Editing a minibinder against a bacterial VapC family toxin

The target is a VapC family toxin from a bacterial type II toxin-antitoxin system.

Target sequence: MTSIVVDASVIVKWLFPHGGNEANTDKALRLFTEIEAERHAVRQPPHWLAEAAAVAVRIDPSTAREKIAAFFDLQFATLASVEVYSAACALSSELGHHLFDTLYHAVALADDCVLVTADERYYQKAKRFGAIVLLADFDTSQ

Starting binder sequence: EREEEEEEERREFRRRFRRVLLRLLKEALEEYLRAYREGELDDREFLELFRKVQEIYRELLERVREAEEEEEREERRRR

Predicted complex (target, then binder):
């Protein structure tokens, strides 16, 4: 069982699987089923649900409350430590990238997990630091 | 004793997760139908999205049935 972190780019596909990025929607939904089957444990930074809520409100405010309540019930484990925040700051500075995004990668680096992301731009910037994989390339081993 | 509590917590986690996932998959299928009827998806886009998500939904329903059957067998043993 591999522990993973998922960022907002994957979470948005779970929230709105009918969106225009169909190429990876099936992979995101498949990943969700692998988490249900306990093939992957999920670790998140504590702000993950607030970020998911911001996305949900922006895309479809009429369903946002219900969707966020459902995601709250998933009770994903969260990790906050000086090590995580320190790594997130270093990534943000080194990459010129927003801290809320680098926090996901920092959790993965700190907790011996892998960040699964659909954000190709972040991936290309950050792949040299390890602990990151594109959703499109993540093998669920069905 | 503690192992039994941990196992029950894992089963409860999986039940919650399945409930959320079934809801999201059903919403996706319903939204694909709506988008297709309103002309937001063409025939090819609709069939591709609907088929892929429907396949995942069927697989999850099978896992739900298997879990329910296992729980029923365990309840009969406890009698």

All structures and outcomes here are computed by a model, and none has been confirmed by experiment.

Round 1. What happens with R18H in the binder's first helix and L60V in its second? Prediction: The score is about the same, so the starting design remains the parent sequence. In the parent, Arg18 forms a salt bridge with the target's Glu36, and Leu60 rests against the same residue. Histidine is usually uncharged and valine is shorter, but the variant cannot be placed reliably on the target, so their contacts are unknown.

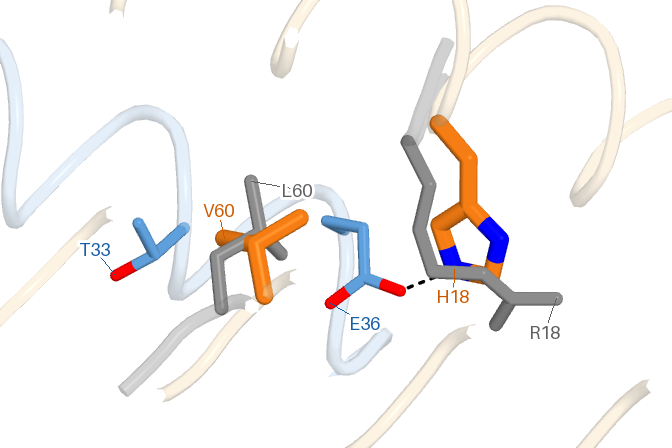
R18H and L60V near the target's Thr33 and Glu36, with old side chains in gray, new ones in orange and target residues in blue. Dashes in these pictures mark polar contacts in a single prediction; the text follows the consensus of the predictions, so the two can differ.

Round 2. How does the binder fare with R10Y in the first helix and I56L in the second? Prediction: The pair is superior by the score, and both edits enter the parent sequence. Tyr10 replaces arginine's salt bridge to the target's Glu38 with a hydrogen bond, while the binder's Arg14 picks up a salt bridge there. Ile56 touched only the target's Leu29, whereas Leu56 also reaches Arg30 and Thr33. Elsewhere, the binder's Phe13 gains contact with the target's Leu74 and Gln75, and some contacts go, including Glu59's salt bridge to Arg30. Leucine may fit this surface better, but neither edit can be credited alone.

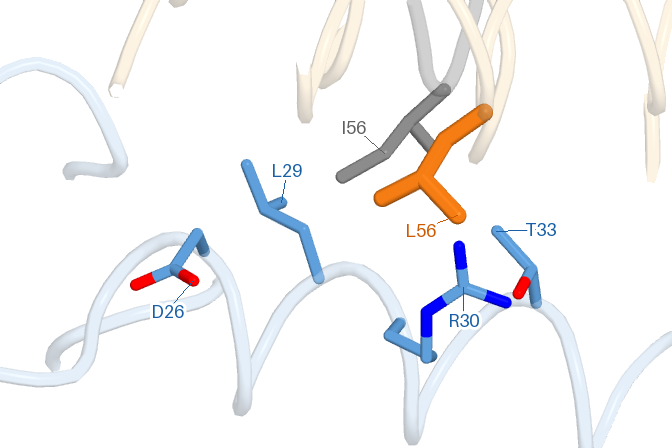
I56L beside the target's Asp26, Leu29, Arg30 and Thr33.

Round 3. What does A28W do in the first helix? Prediction: Binding is expected to be far weaker, and the edit is dropped. Ala28 lies against the target's Pro17, and with tryptophan there the model finds no dependable binding arrangement. The likely reason is space: a gap that suits a methyl group may have no room for an indole ring.

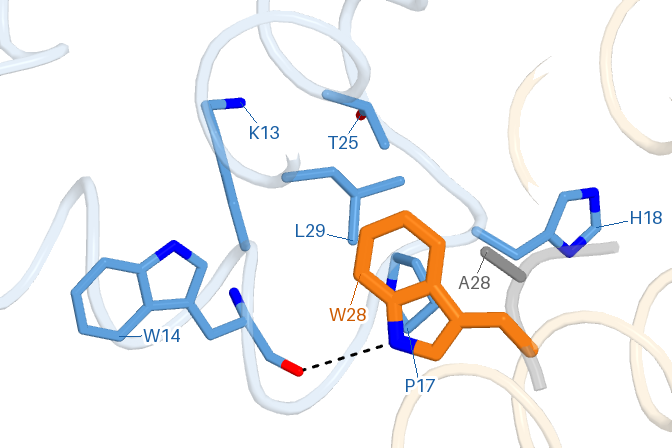
A28W among the target's Trp14, Pro17, His18 and Leu29.

Round 4. What comes of making E27Y and Y32Q together in the first helix? Prediction: The variant is inferior by the score, so the parent sequence stands. Glu27 forms a salt bridge with the target's Lys67, while Tyr27 makes no lasting contact. Tyr32 only grazes the target's Pro17 and Thr25, whereas Gln32 hydrogen-bonds to the backbone of Pro17 and leans on His18. The binder's Glu59 also regains its salt bridge to Arg30. Losing the charge pair with Lys67 may outweigh these gains, though the edits are not tested separately.

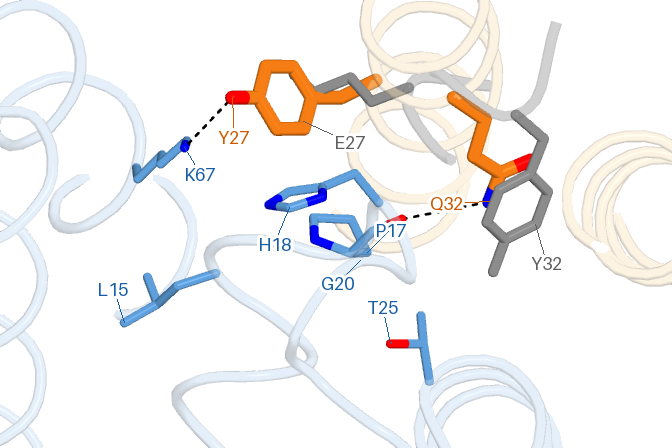
E27Y and Y32Q with the target's Pro17, His18, Thr25 and Lys67.

Round 5. How does L24G, in the first helix, affect the design? Prediction: It is expected to hurt a great deal and is not kept. Leu24 nestles against the target's Phe32 and Phe71, and the glycine variant has no reliable placement. Removing the side chain probably leaves this aromatic patch unfilled, and glycine's flexibility may also loosen the helix.

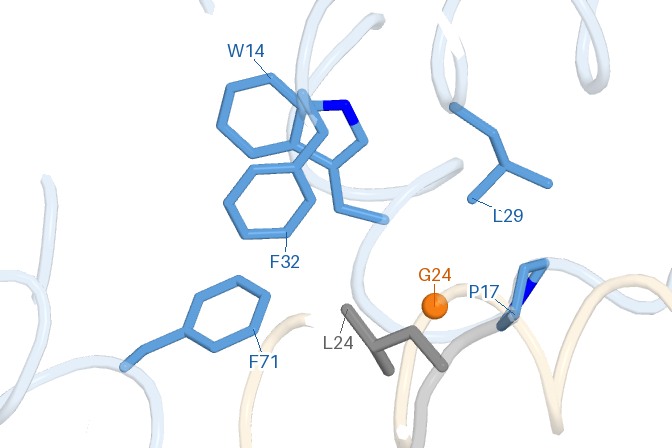
L24G, laid onto the earlier design's pose, near the target's Trp14, Phe32 and Phe71.

Round 6. What is the effect of R63L in the second helix? Prediction: The variant is far inferior by the score and is set aside. Arg63 makes a salt bridge with the target's Glu36, which leucine cannot do. The modelled complex becomes too uncertain to read new contacts from, but the result suggests that this acidic spot needs its positive partner.

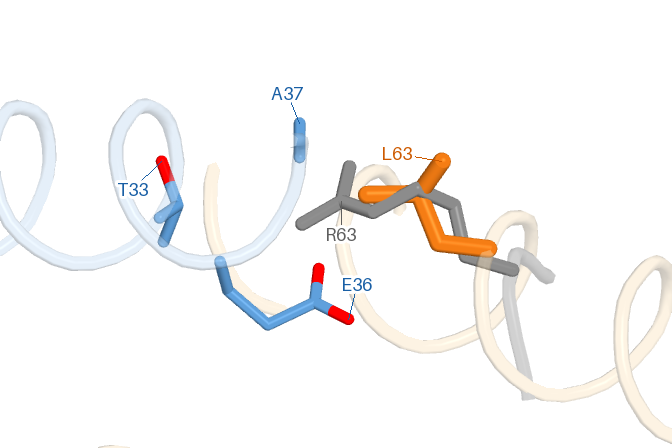
R63L, laid onto the earlier design's pose, beside the target's Thr33, Glu36 and Ala37.

Round 7. What if the second helix carries L56Y? Prediction: Predicted binding is much weaker, so Leu56 stays. The leucine fits against the target's Leu29, Arg30 and Thr33, while tyrosine yields no trustworthy pose. Since isoleucine and leucine are both accommodated here, the site seems to suit a medium aliphatic side chain, and a long, rigid ring may crowd the target's helix.

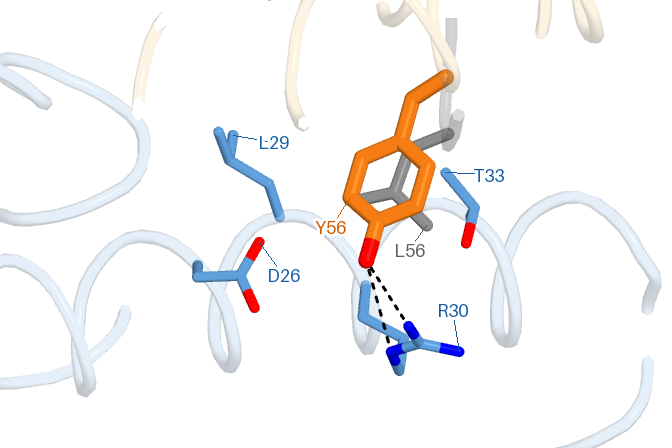
L56Y facing the target's Asp26, Leu29, Arg30 and Thr33.

Round 8. How does the design respond to L41N, in the loop between its helices? Prediction: The edit is expected to hurt badly and is discarded. Leu41 only brushes the target's Gly20 and Asn21, and the asparagine variant cannot be docked with confidence. Such light contact does not explain so large a loss. Leucine may instead help hold the binder's own turn together.

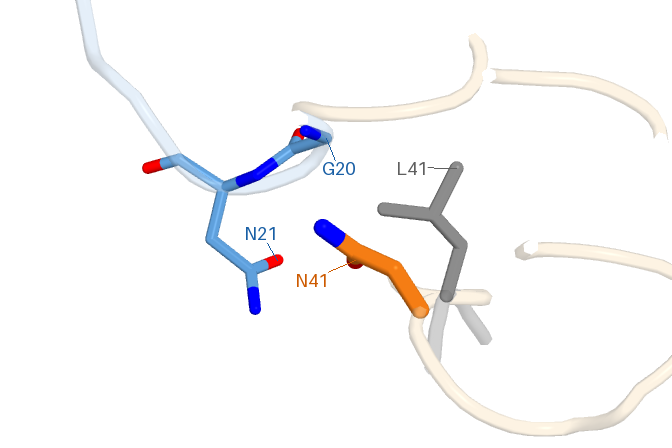
L41N, laid onto the earlier design's pose, near the target's Gly20 and Asn21.

Round 9. What follows from E59D in the second helix? Prediction: The score hardly moves, and the parent sequence keeps Glu59. Neither glutamate nor aspartate holds a consistent contact with the target here. The starting design's salt bridge to the target's Arg30 is already absent from the parent, so a shorter acid apparently has little to lose.

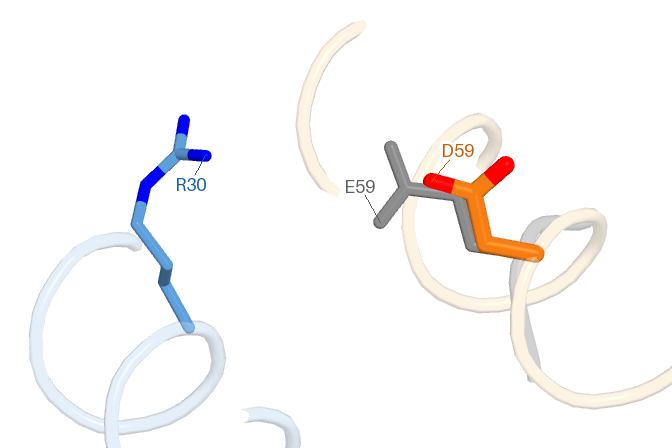
E59D near the target's Arg30.

Round 10. Where do A28P in the first helix and E59R in the second leave the design? Prediction: It is far inferior by the score, and neither edit is retained. In the parent, Ala28 touches the target's Pro17 and Glu59 has no regular partner. The variant's position on the target is uncertain. Proline could kink the helix, and arginine could repel the target's Arg30, so either edit or both may be responsible.

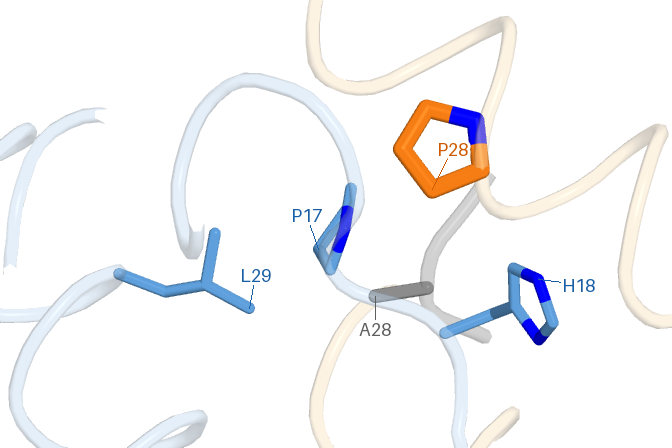
A28P with the target's Pro17, His18 and Leu29.

Round 11. What does the model make of L21A in the first helix? Prediction: Predicted binding is much stronger, and Ala21 joins the parent sequence. Leu21 presses on the target's Phe32, Thr33 and Glu36, and alanine keeps contact with Phe32 and Glu36. The binder's Leu25 now reaches Thr33, and its Tyr32 and Leu41 meet the target's Gly19. Phe13 loses touch with Leu74, and Arg14 gives up its salt bridge to Glu38. Leucine may have been slightly oversized, with alanine letting the helix settle more comfortably against the target.

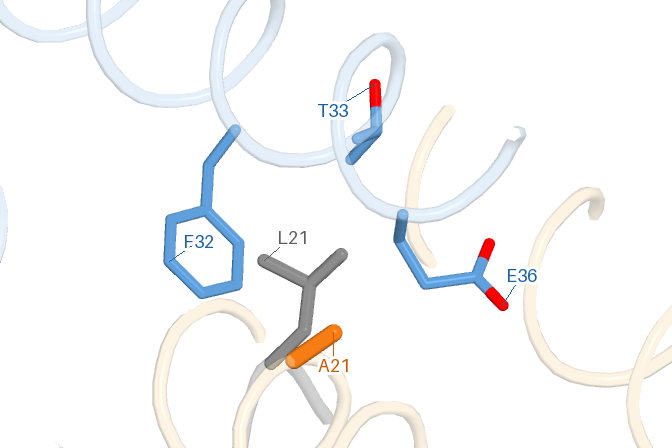
L21A against the target's Phe32, Thr33 and Glu36.

Round 12. How does L60V perform on its own in the current parent? Prediction: It is expected to help, and it is carried forward. Leu60 lies against the target's Glu36, whereas Val60 rests on Thr33, and the binder's Phe13 recovers its contact with Leu74. Threonine's methyl group is plausibly a better neighbor for a nonpolar side chain than glutamate is. Round 1 showed no gain from a pair including this edit, but that variant also had R18H and lacked the edits kept since.

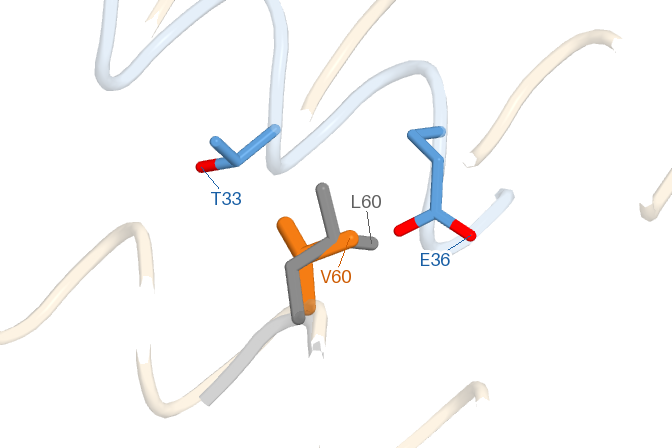
L60V beside the target's Thr33 and Glu36.

Round 13. What difference does F17L make in the first helix? Prediction: The variant is level with the parent by the score and is not adopted. Phe17 sits among the target's Phe32, Ile35, Glu36, Leu74 and Phe76. Leucine keeps all of these except Ile35. Nearby, the binder's Phe13 shifts from Gln75 to Phe76, and Arg14 and Arg16 lose salt bridges, though Arg16 gains a backbone hydrogen bond. This largely hydrophobic pocket does not appear to require a ring.

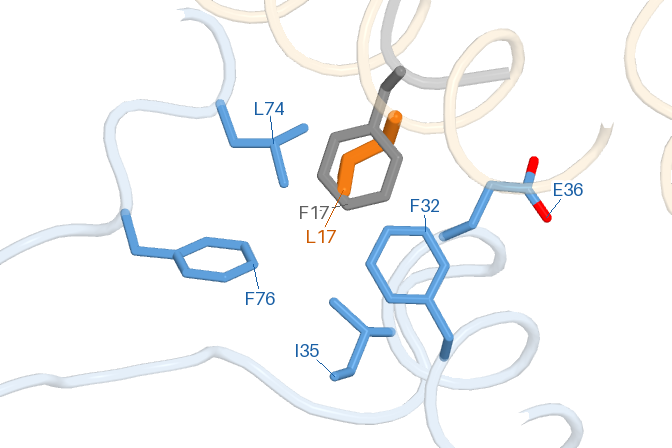
F17L among the target's Phe32, Ile35, Glu36, Leu74 and Phe76.

Round 14. What results from combining L25S and E31L in the first helix? Prediction: Binding is expected to be far weaker, so the parent sequence is unchanged. Leu25 covers the target's Leu29 and Thr33, and Glu31 lies against its His18. No dependable complex emerges for the variant. Serine would remove hydrophobic packing, and leucine would take a polar partner away from the histidine, but their shares of the loss cannot be separated.

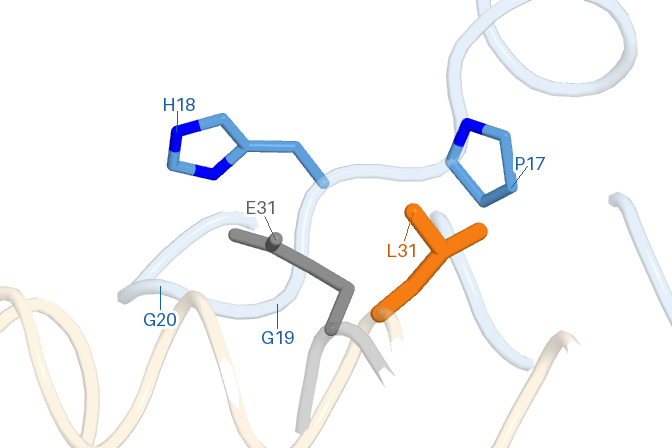
E31L, laid onto the earlier design's pose, near the target's Pro17, His18, Gly19 and Gly20.

Round 15. How does F13R play out in the first helix? Prediction: The score is essentially unchanged, and Phe13 remains. Phenylalanine lies against the target's Leu74 and Gln75, while arginine hydrogen-bonds to their backbone. The binder's Arg14 and Arg16 again lose salt bridges, and Arg16 bonds to the backbone of the target's Asp73 instead. This edge of the site seems to accept either nonpolar packing or hydrogen bonding.

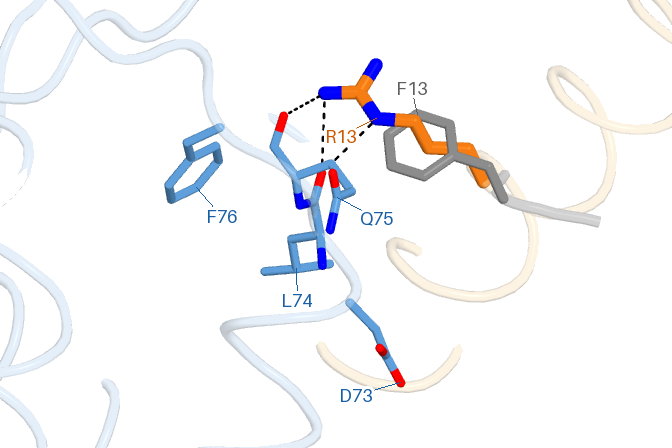
F13R beside the target's Asp73, Leu74, Gln75 and Phe76.

Round 16. What happens when the first helix takes F17M? Prediction: Predicted binding is about equal to the parent's, which keeps Phe17. Methionine preserves the contacts with the target's Phe32, Ile35, Glu36 and Leu74 but misses Phe76, while the binder's Val20 and Leu24 gain contact with Phe71. Together with the leucine result, this suggests that sizeable hydrophobic side chains of different shapes can serve here.

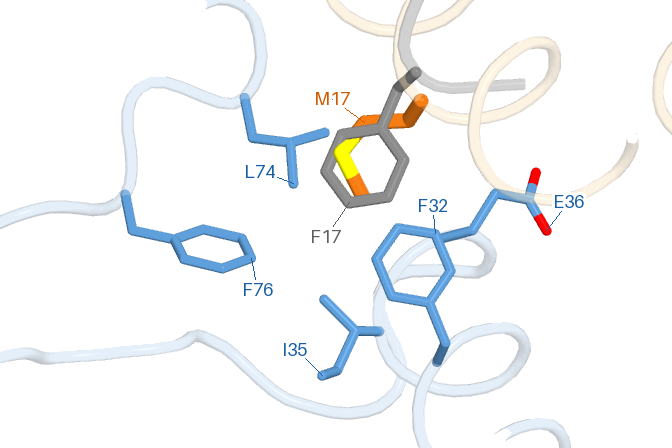
F17M among the target's Phe32, Ile35, Glu36, Leu74 and Phe76.

Round 17. What does E45S do in the second helix? Prediction: It is expected neither to help nor to hurt, and it is left out. Glu45 just skims the target's Asn21, and serine has no persistent contact, although the binder's Leu41 comes to rest on Gly20. The glutamate probably contributes little to the interface.

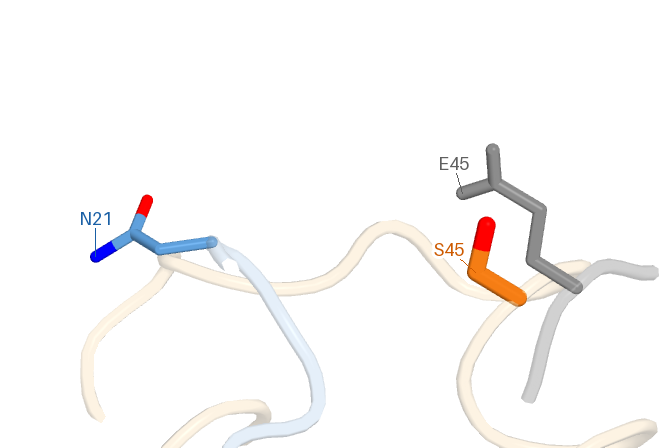
E45S near the target's Asn21.

Round 18. How does the charge reversal R23E in the first helix turn out? Prediction: The variant scores much like the parent sequence, which is retained. Arg23 makes only glancing contact with the target's Glu66 and Ala70, and glutamate makes none that lasts. The side chain likely points mostly into solvent, where either charge is tolerated.

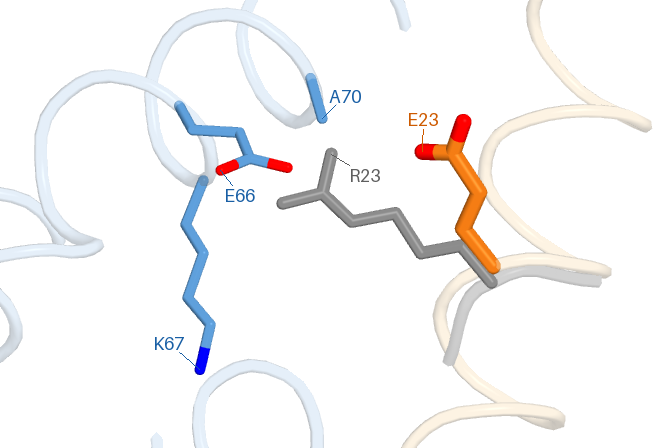
R23E near the target's Glu66, Lys67 and Ala70.

The best design overall is the parent sequence from round 12, carrying R10Y, L21A, I56L and L60V. It is far superior to the start by the score, and its interface is predicted with confidence.

Final binder sequence: EREEEEEEEYREFRRRFRRVALRLLKEALEEYLRAYREGELDDREFLELFRKVQELYREVLERVREAEEEEEREERRRR

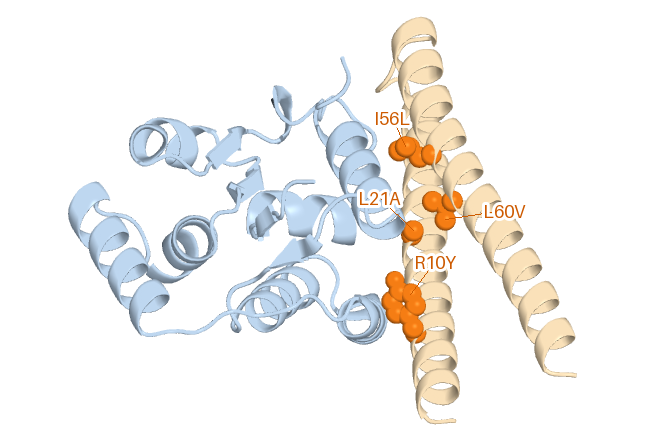
The whole final complex, with the target in pale blue, the binder in pale orange and side chains that differ from the start as orange spheres.

Against this target, the predictions favor a hydrophobic binder face with carefully matched side-chain sizes. Binder position 17 takes phenylalanine, leucine or methionine in the pocket around the target's Phe32, Ile35 and Leu74. Leu24 covers the target's Trp14 and Phe32, while Leu25 and Leu56 lie over Leu29 and Thr33. Smaller residues are favored where the fit appears tight: alanine at 21 against the target's Phe32, alanine at 28 against Pro17, and valine at 60 against Thr33.

Around this core, the predictions favor complementary polar groups. The binder's Arg14, Arg18 and Arg63 pair with the target's Glu36, with the clearest evidence for Arg63. Arg16 pairs with Asp73, Glu27 with Lys67 and Lys52 with Asp26, while Tyr10 hydrogen-bonds to Glu38. Binder positions 13, 23, 45 and 59 each tolerate the single edit tried.

The predictions argue against large rings at binder positions 28 and 56, glycine at 24, leucine in place of Arg63, and asparagine in place of the loop's Leu41. They also disfavor the pairs E27Y with Y32Q, A28P with E59R, and L25S with E31L, without showing which edit in each matters more.